Side chain replacements in a minibinder for a DUF86 protein

The target was a DUF86 domain-containing protein. Its binding site combined a helix and the loop following it with stretches near both ends of the chain, offering a mixture of acidic side chains, nonpolar patches and exposed backbone.

Target sequence: MYFIDRSKITETIQYMNSLLEFYEAQQQWTSIGDKLALERVGANIIEAIIDVGNSMIDGFIMRDPGSYDDIIDILVDEKVITKEMDLPLKKVIALRKMLVREFMKVDQQAVVNALDENIESLKAFGPKVEHYLVHELGPVSAFIPEIKDGN

Starting binder, 67 residues: DELLFRLIQLYHEERDRKYGADDDDEERRLRRRKKTNEPNDPLYAFRQFLRKLMYLHYYYNVIVPNQ

All structures and outcomes here were computed by a predictive model rather than measured, so real binding may differ.

At the start, the binder's first helix touched target F3, I61, D58 and D64. Its second helix lay along target D64 to Y68, and its third reached F60, I61, E78, L137 and P139. Each design below was made from, and compared with, the best one so far, called the template.

1. Replacing L with M at position 30, in the binder's second helix, was predicted to be beneficial. Both side chains lay against target P65, G66, S67 and Y68, so the contacts alone did not explain the gain. Unbranched, flexible methionine may have fitted this stretch more comfortably. This design became the template.

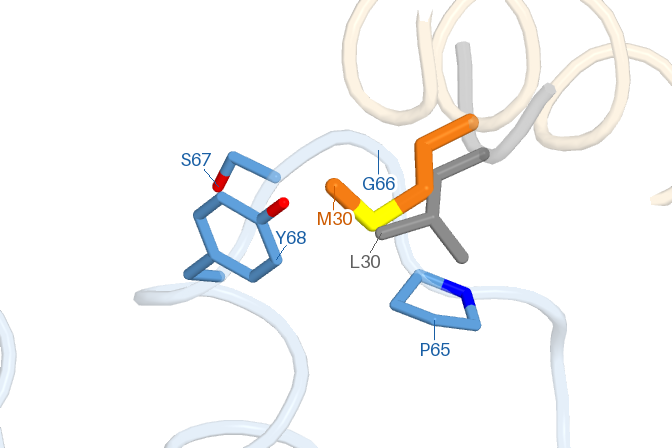
L to M at binder position 30, with the old side chain in gray, the new one in orange and target P65, G66, S67 and Y68 in blue. The close-ups each come from a single predicted structure, whose polar contacts are dashed; the discussion ignores those that don't recur across predictions.

2. K to S at position 34, further along that helix, was predicted to be neutral. Lysine had rested on target G66, whereas the shorter serine only grazed D64, P65 and G66. The lysine contact apparently contributed little, and the template stayed as it was.

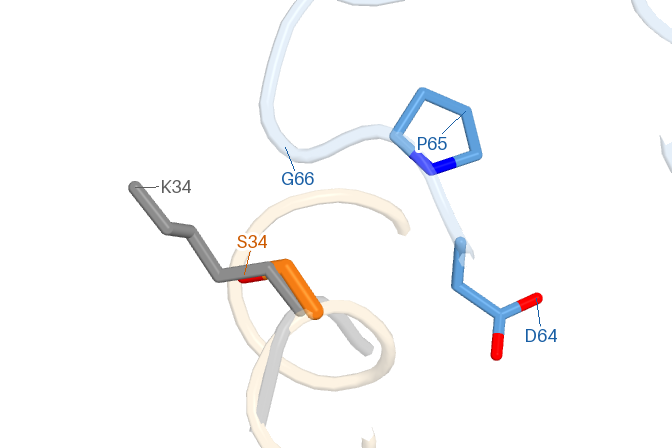
K to S at binder position 34, near target D64, P65 and G66.

3. F to R at position 5, in the first helix, left the score about level and was not kept. Arginine leaned on target F3 as phenylalanine had, its long carbon chain perhaps standing in for the ring. Elsewhere, binder L4 reached target F3 and binder Y55 reached F143, with no net benefit.

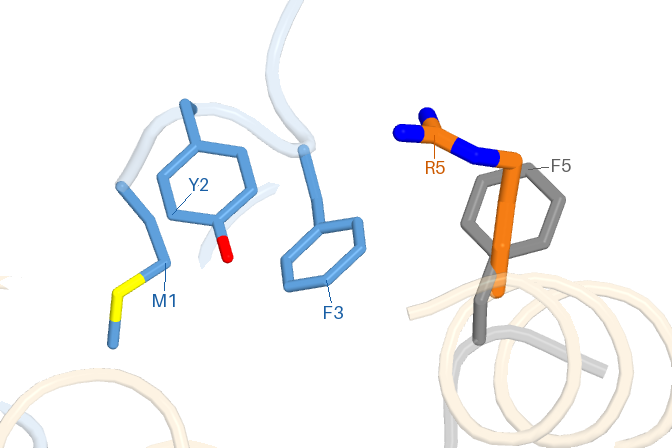
F to R at binder position 5, with target M1, Y2 and F3.

4. F to R at position 5 together with H to F at position 12 was superior by the score, and both were carried forward. Binder F12 gave up histidine's hydrogen bond to the backbone of target D58, but still touched that residue and added Y2 and A142. Binder R5 now met V140 and P145 as well as F3, and hydrogen-bonded to the P139 backbone. Since R5 alone had been neutral, F12 made the difference in this setting, possibly by helping the first helix engage both ends of the target chain.

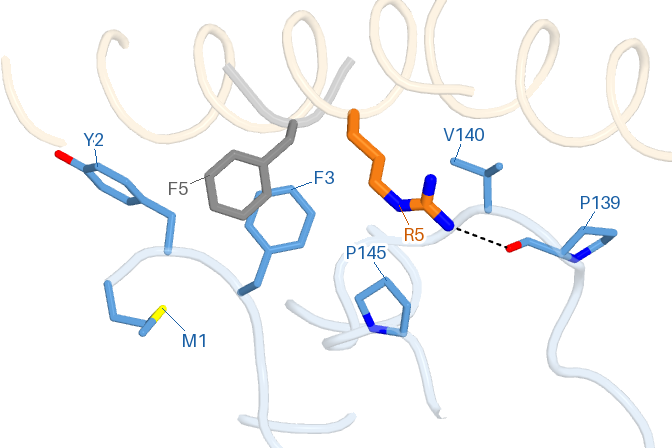
F to R at binder position 5, with target residues including F3, P139, V140 and P145.

5. R to K at position 31 and R to S at position 33 were expected to hurt badly. Binder K31 had no stable partner, while S33 gained hydrogen bonds to the backbone of target D64 and G66, and binder R32 formed a salt bridge with D64. However, binder E26 and E27 lost their hold on target Y68, which may have outweighed the new polar contacts.

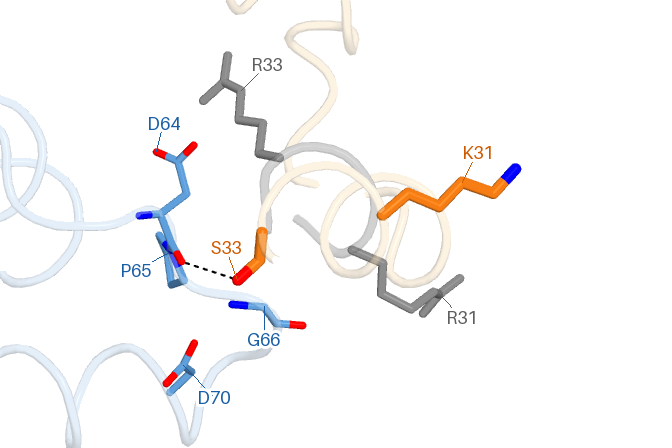
R to K at binder position 31 and R to S at position 33, with target D64, P65, G66 and D70.

6. This design combined F to H at position 12, K to A at position 34 and T to S at position 36, and it was far inferior by the score. Binder H12 regained its bond to the target D58 backbone but lost Y2 and A142. A34 only brushed the target loop, S36 preserved the hydrogen bond to D64, and the binder shifted on the site. Losing the phenyl ring was a plausible cause, although no replacement was isolated.

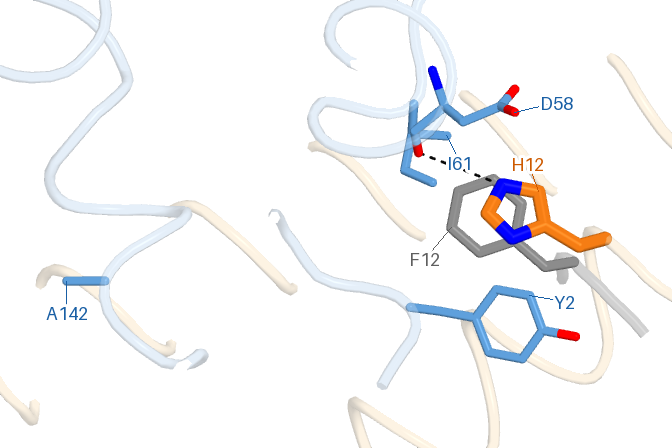
F to H at binder position 12, with target Y2, D58, I61 and A142.

7. M to T at position 30, R to L at position 51 and Y to W at position 58 were together predicted to be strongly deleterious. The binder could not be placed reliably, leaving its new contacts unknown. In the template, R51 had formed a salt bridge with target E78 and hydrogen bonds to the F60 and I61 backbone. A leucine side chain could supply neither, though the other replacements may also have mattered.

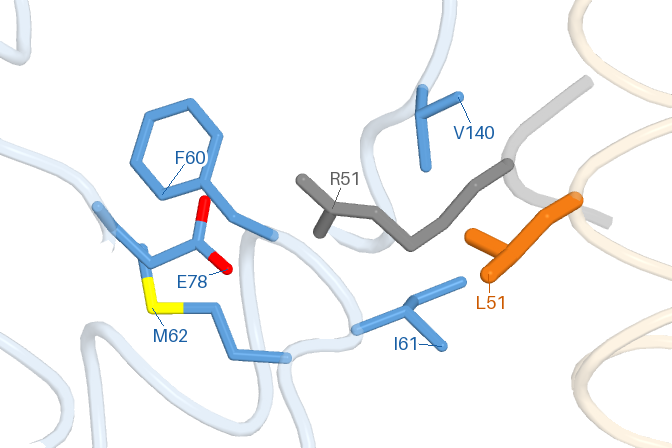
R to L at binder position 51, with target F60, I61, M62, E78 and V140.

8. L to F at position 4, Q to R at position 9 and H to Y at position 57 were expected to help, and this design became the template. Binder F4 and R9 kept their predecessors' partners, target V140 and F3 respectively, while Y57 covered P139 in addition to V140. Next door, binder Y58 left P139, met E136 and hydrogen-bonded to the H135 backbone. Larger rings may have suited the nonpolar proline and valine, but the credit belonged to the replacements as a group.

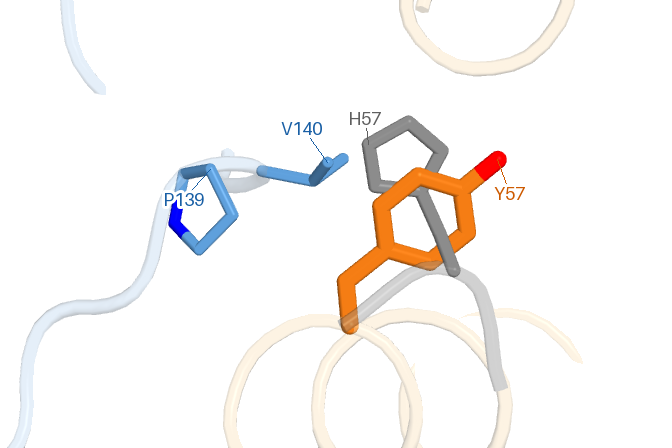
H to Y at binder position 57, beside target P139 and V140.

9. With F to H at position 12, E to G at position 26 and K to A at position 34, the design scored as markedly inferior. Binder H12 retained target D58 but not Y2 or A142, G26 lost glutamate's hydrogen bond to Y68, and A34 hardly reached the loop. The binder also moved. Glycine could have loosened the second helix too, so several causes were possible.

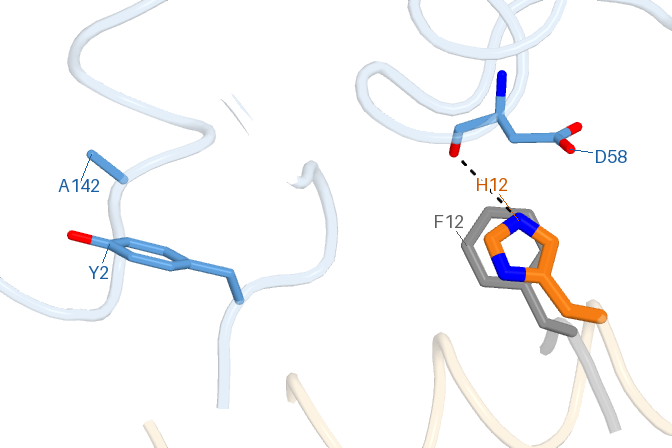
F to H at binder position 12, with target Y2, D58 and A142.

10. R to F at position 5 and M to L at position 30 restored two starting residues and were predicted to be highly deleterious. In the template, R5 had touched target F3 and P145 and hydrogen-bonded to the F143 backbone. Phenylalanine kept only F3, and binder F4, F12 and Y57 lost V140, A142 and P139 respectively. L30 had the same partners as methionine, yet design 1 suggested that it also carried a cost.

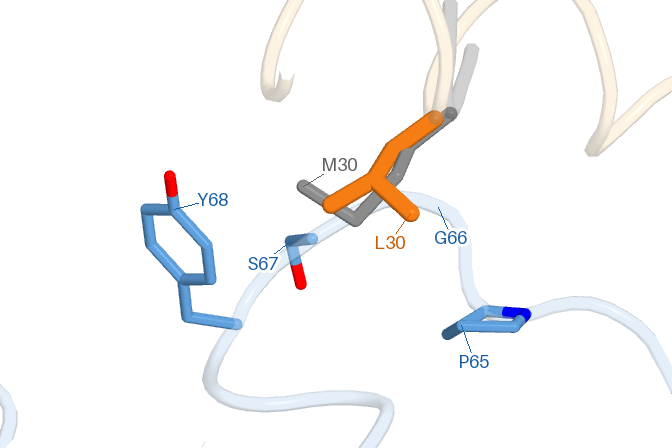
M to L at binder position 30, against target P65, G66, S67 and Y68.

11. R to E at position 15 and K to T at position 34 were expected to hurt severely. No dependable bound arrangement emerged. Binder R15 had formed salt bridges with target D58 and D64, so glutamate would have put a negative charge beside those acids. Repulsion was the likelier explanation, given the earlier tolerance of serine at position 34, but threonine was not tested alone.

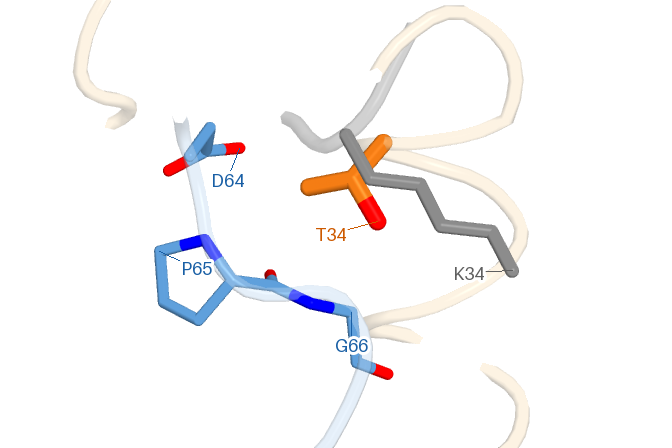
K to T at binder position 34, with target D64, P65 and G66.

12. F to I at position 12, on its own, was far inferior by the score. Isoleucine touched target F3 and D58 but missed Y2 and A142. Binder F4 also lost V140, and R5 lost F143 and P145. A nonpolar side chain was evidently not enough, and the reach and flat face of phenylalanine probably supported the neighboring contacts.

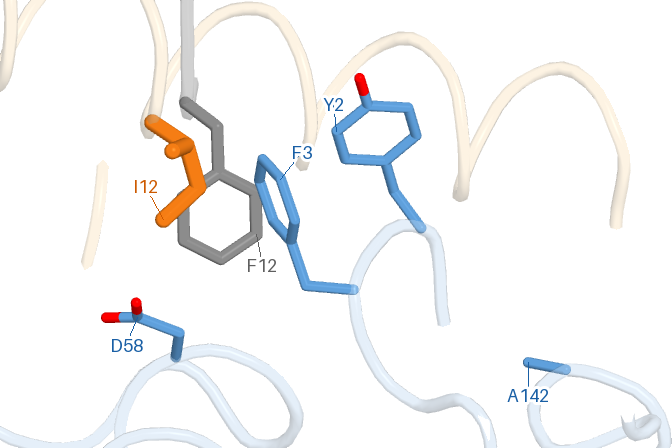
F to I at binder position 12, with target Y2, F3, D58 and A142.

13. M to Y at position 30 was predicted to be strongly deleterious. Tyrosine kept the contacts with target P65 through Y68 and even added a hydrogen bond to N54, so the contacts did not account for the drop. A bulky, rigid ring may have fitted poorly where methionine could adapt.

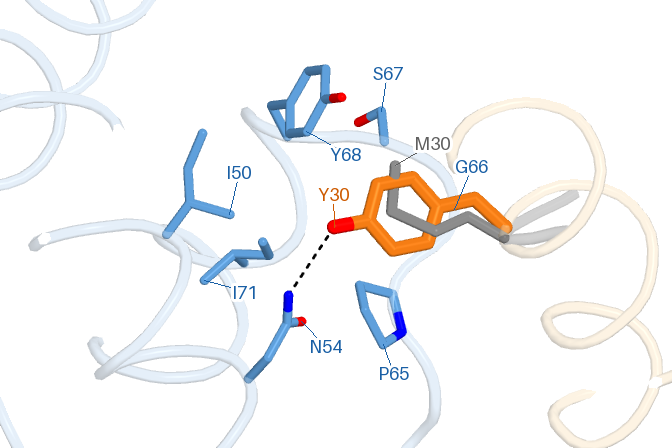
M to Y at binder position 30, with target residues including N54 and P65 through Y68.

14. D to N at position 41, in a binder loop, and Q to K at position 48, in the third helix, were expected to make little difference. Neither position had a lasting contact with the target before or after, which probably explained why the added net positive charge went unrewarded. The template was retained.

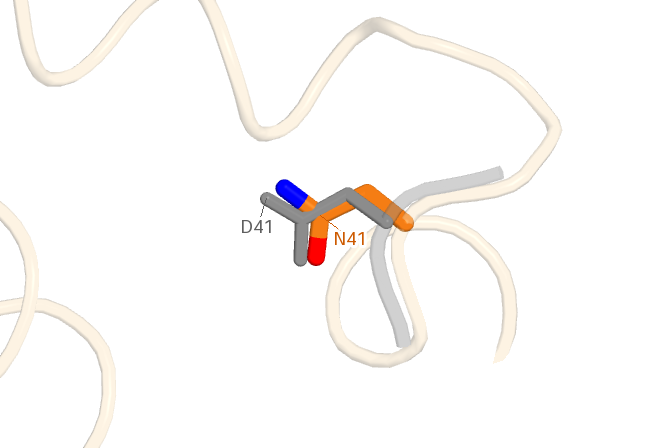
D to N at binder position 41, with no target residue near enough to draw.

15. R to F at position 5 with F to H at position 12 gave a design that scored as greatly inferior. Binder F5 held only target F3, losing F143 and P145, while H12 bonded to the D58 backbone but lost Y2 and A142. As in design 10, reduced contact between the first helix and the target's C-terminal loop accompanied a large decline.

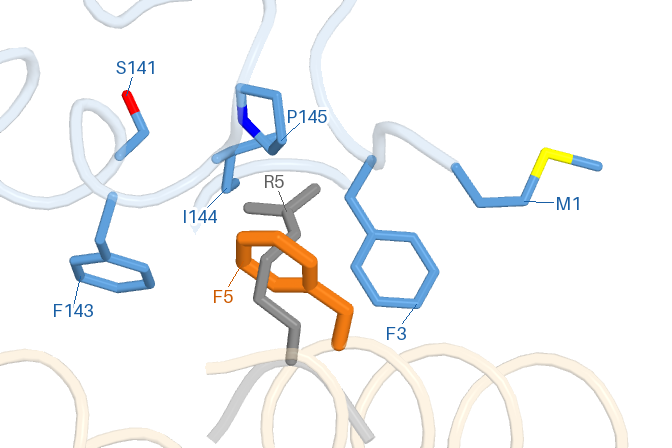
R to F at binder position 5, with target residues including F3, F143 and P145.

16. Y to S at position 58 was expected to hurt. Tyrosine had hydrogen-bonded to the backbone of target H135 and lain along E136, L137 and G138, whereas serine merely skimmed G138 and P139. Serine still offered a hydroxyl, but seemingly lacked the length to deliver it and the surface to replace the ring.

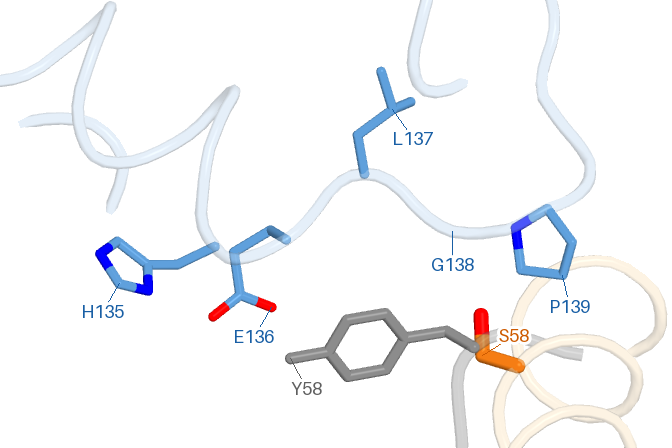
Y to S at binder position 58, with target H135 through P139.

17. K to N at position 34 was predicted to be neutral and was not adopted. Asparagine maintained the contact with target G66, and binder E26 gained a hydrogen bond to N54. Together with design 2, this suggested that position 34 did not need a positive charge.

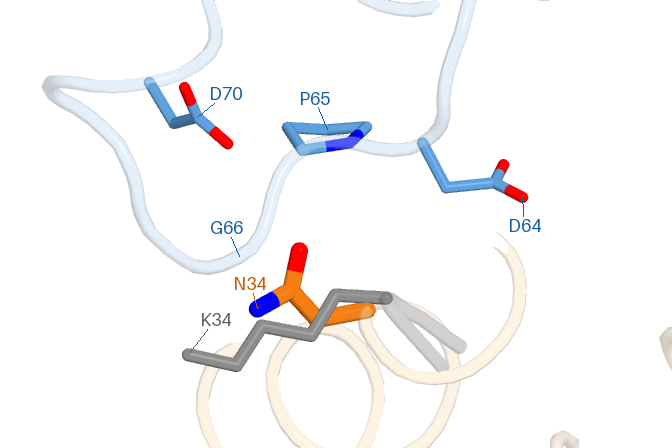
K to N at binder position 34, with target D64, P65, G66 and D70.

18. R to V at position 5, R to L at position 51 and Y to K at position 58 were predicted to be severely deleterious. The binder had no trustworthy placement. The replaced side chains had hydrogen-bonded to the target backbone at F143, F60 and H135 respectively, so several anchors were probably lost at once. Design 7 had also contained L51 and fared similarly, but neither design isolated it.

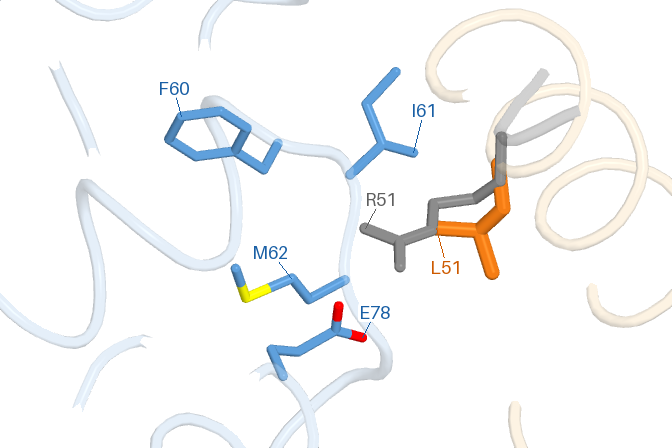
R to L at binder position 51, overlaid on the template's pose, with target F60, I61, M62 and E78.

The best overall was design 8, which was far superior to the start by the score. It carried L to F at position 4, F to R at position 5, Q to R at position 9, H to F at position 12, L to M at position 30 and H to Y at position 57. Its interface was predicted with confidence.

Final sequence: DELFRRLIRLYFEERDRKYGADDDDEERRMRRRKKTNEPNDPLYAFRQFLRKLMYLYYYYNVIVPNQ

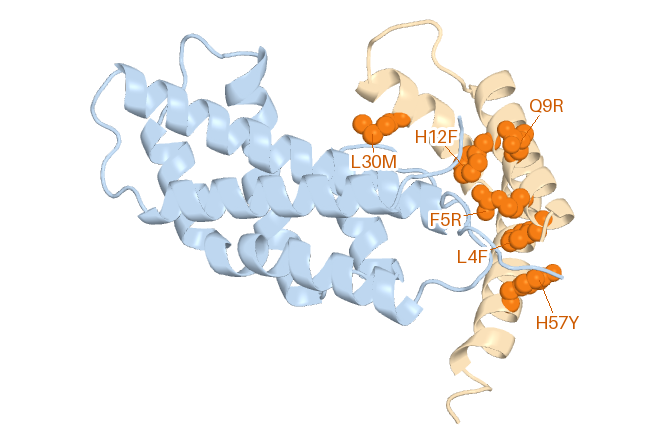
The final complex, with the target in pale blue, the binder in pale orange and side chains that differ from the start as orange spheres.

Against this target, the predictions favored phenylalanine at binder position 12, spanning target Y2, D58 and A142, and flexible methionine at position 30, along P65 to Y68. They also favored tyrosine at position 58, long enough to reach the H135 backbone. These preferences rested on comparisons that differed at a single position. Support was less direct for aromatic residues at positions 4 and 57, near target V140, and for arginines at position 5 (reaching the C-terminal loop), position 15 (pairing with D58 and D64) and position 51 (pairing with E78).

Positions 34, 41 and 48 tolerated small or polar alternatives in the designs that left the rest alone. The predictions argued against isoleucine or histidine at position 12, leucine or tyrosine at position 30 and serine at position 58. They also disfavored combinations that put an acid at position 15, removed the arginine at position 51 or separated binder E26 from target Y68. Extra hydrogen bonds did not by themselves improve a design, and the favored binder kept its salt bridges while covering the target's loops with well-fitting side chains.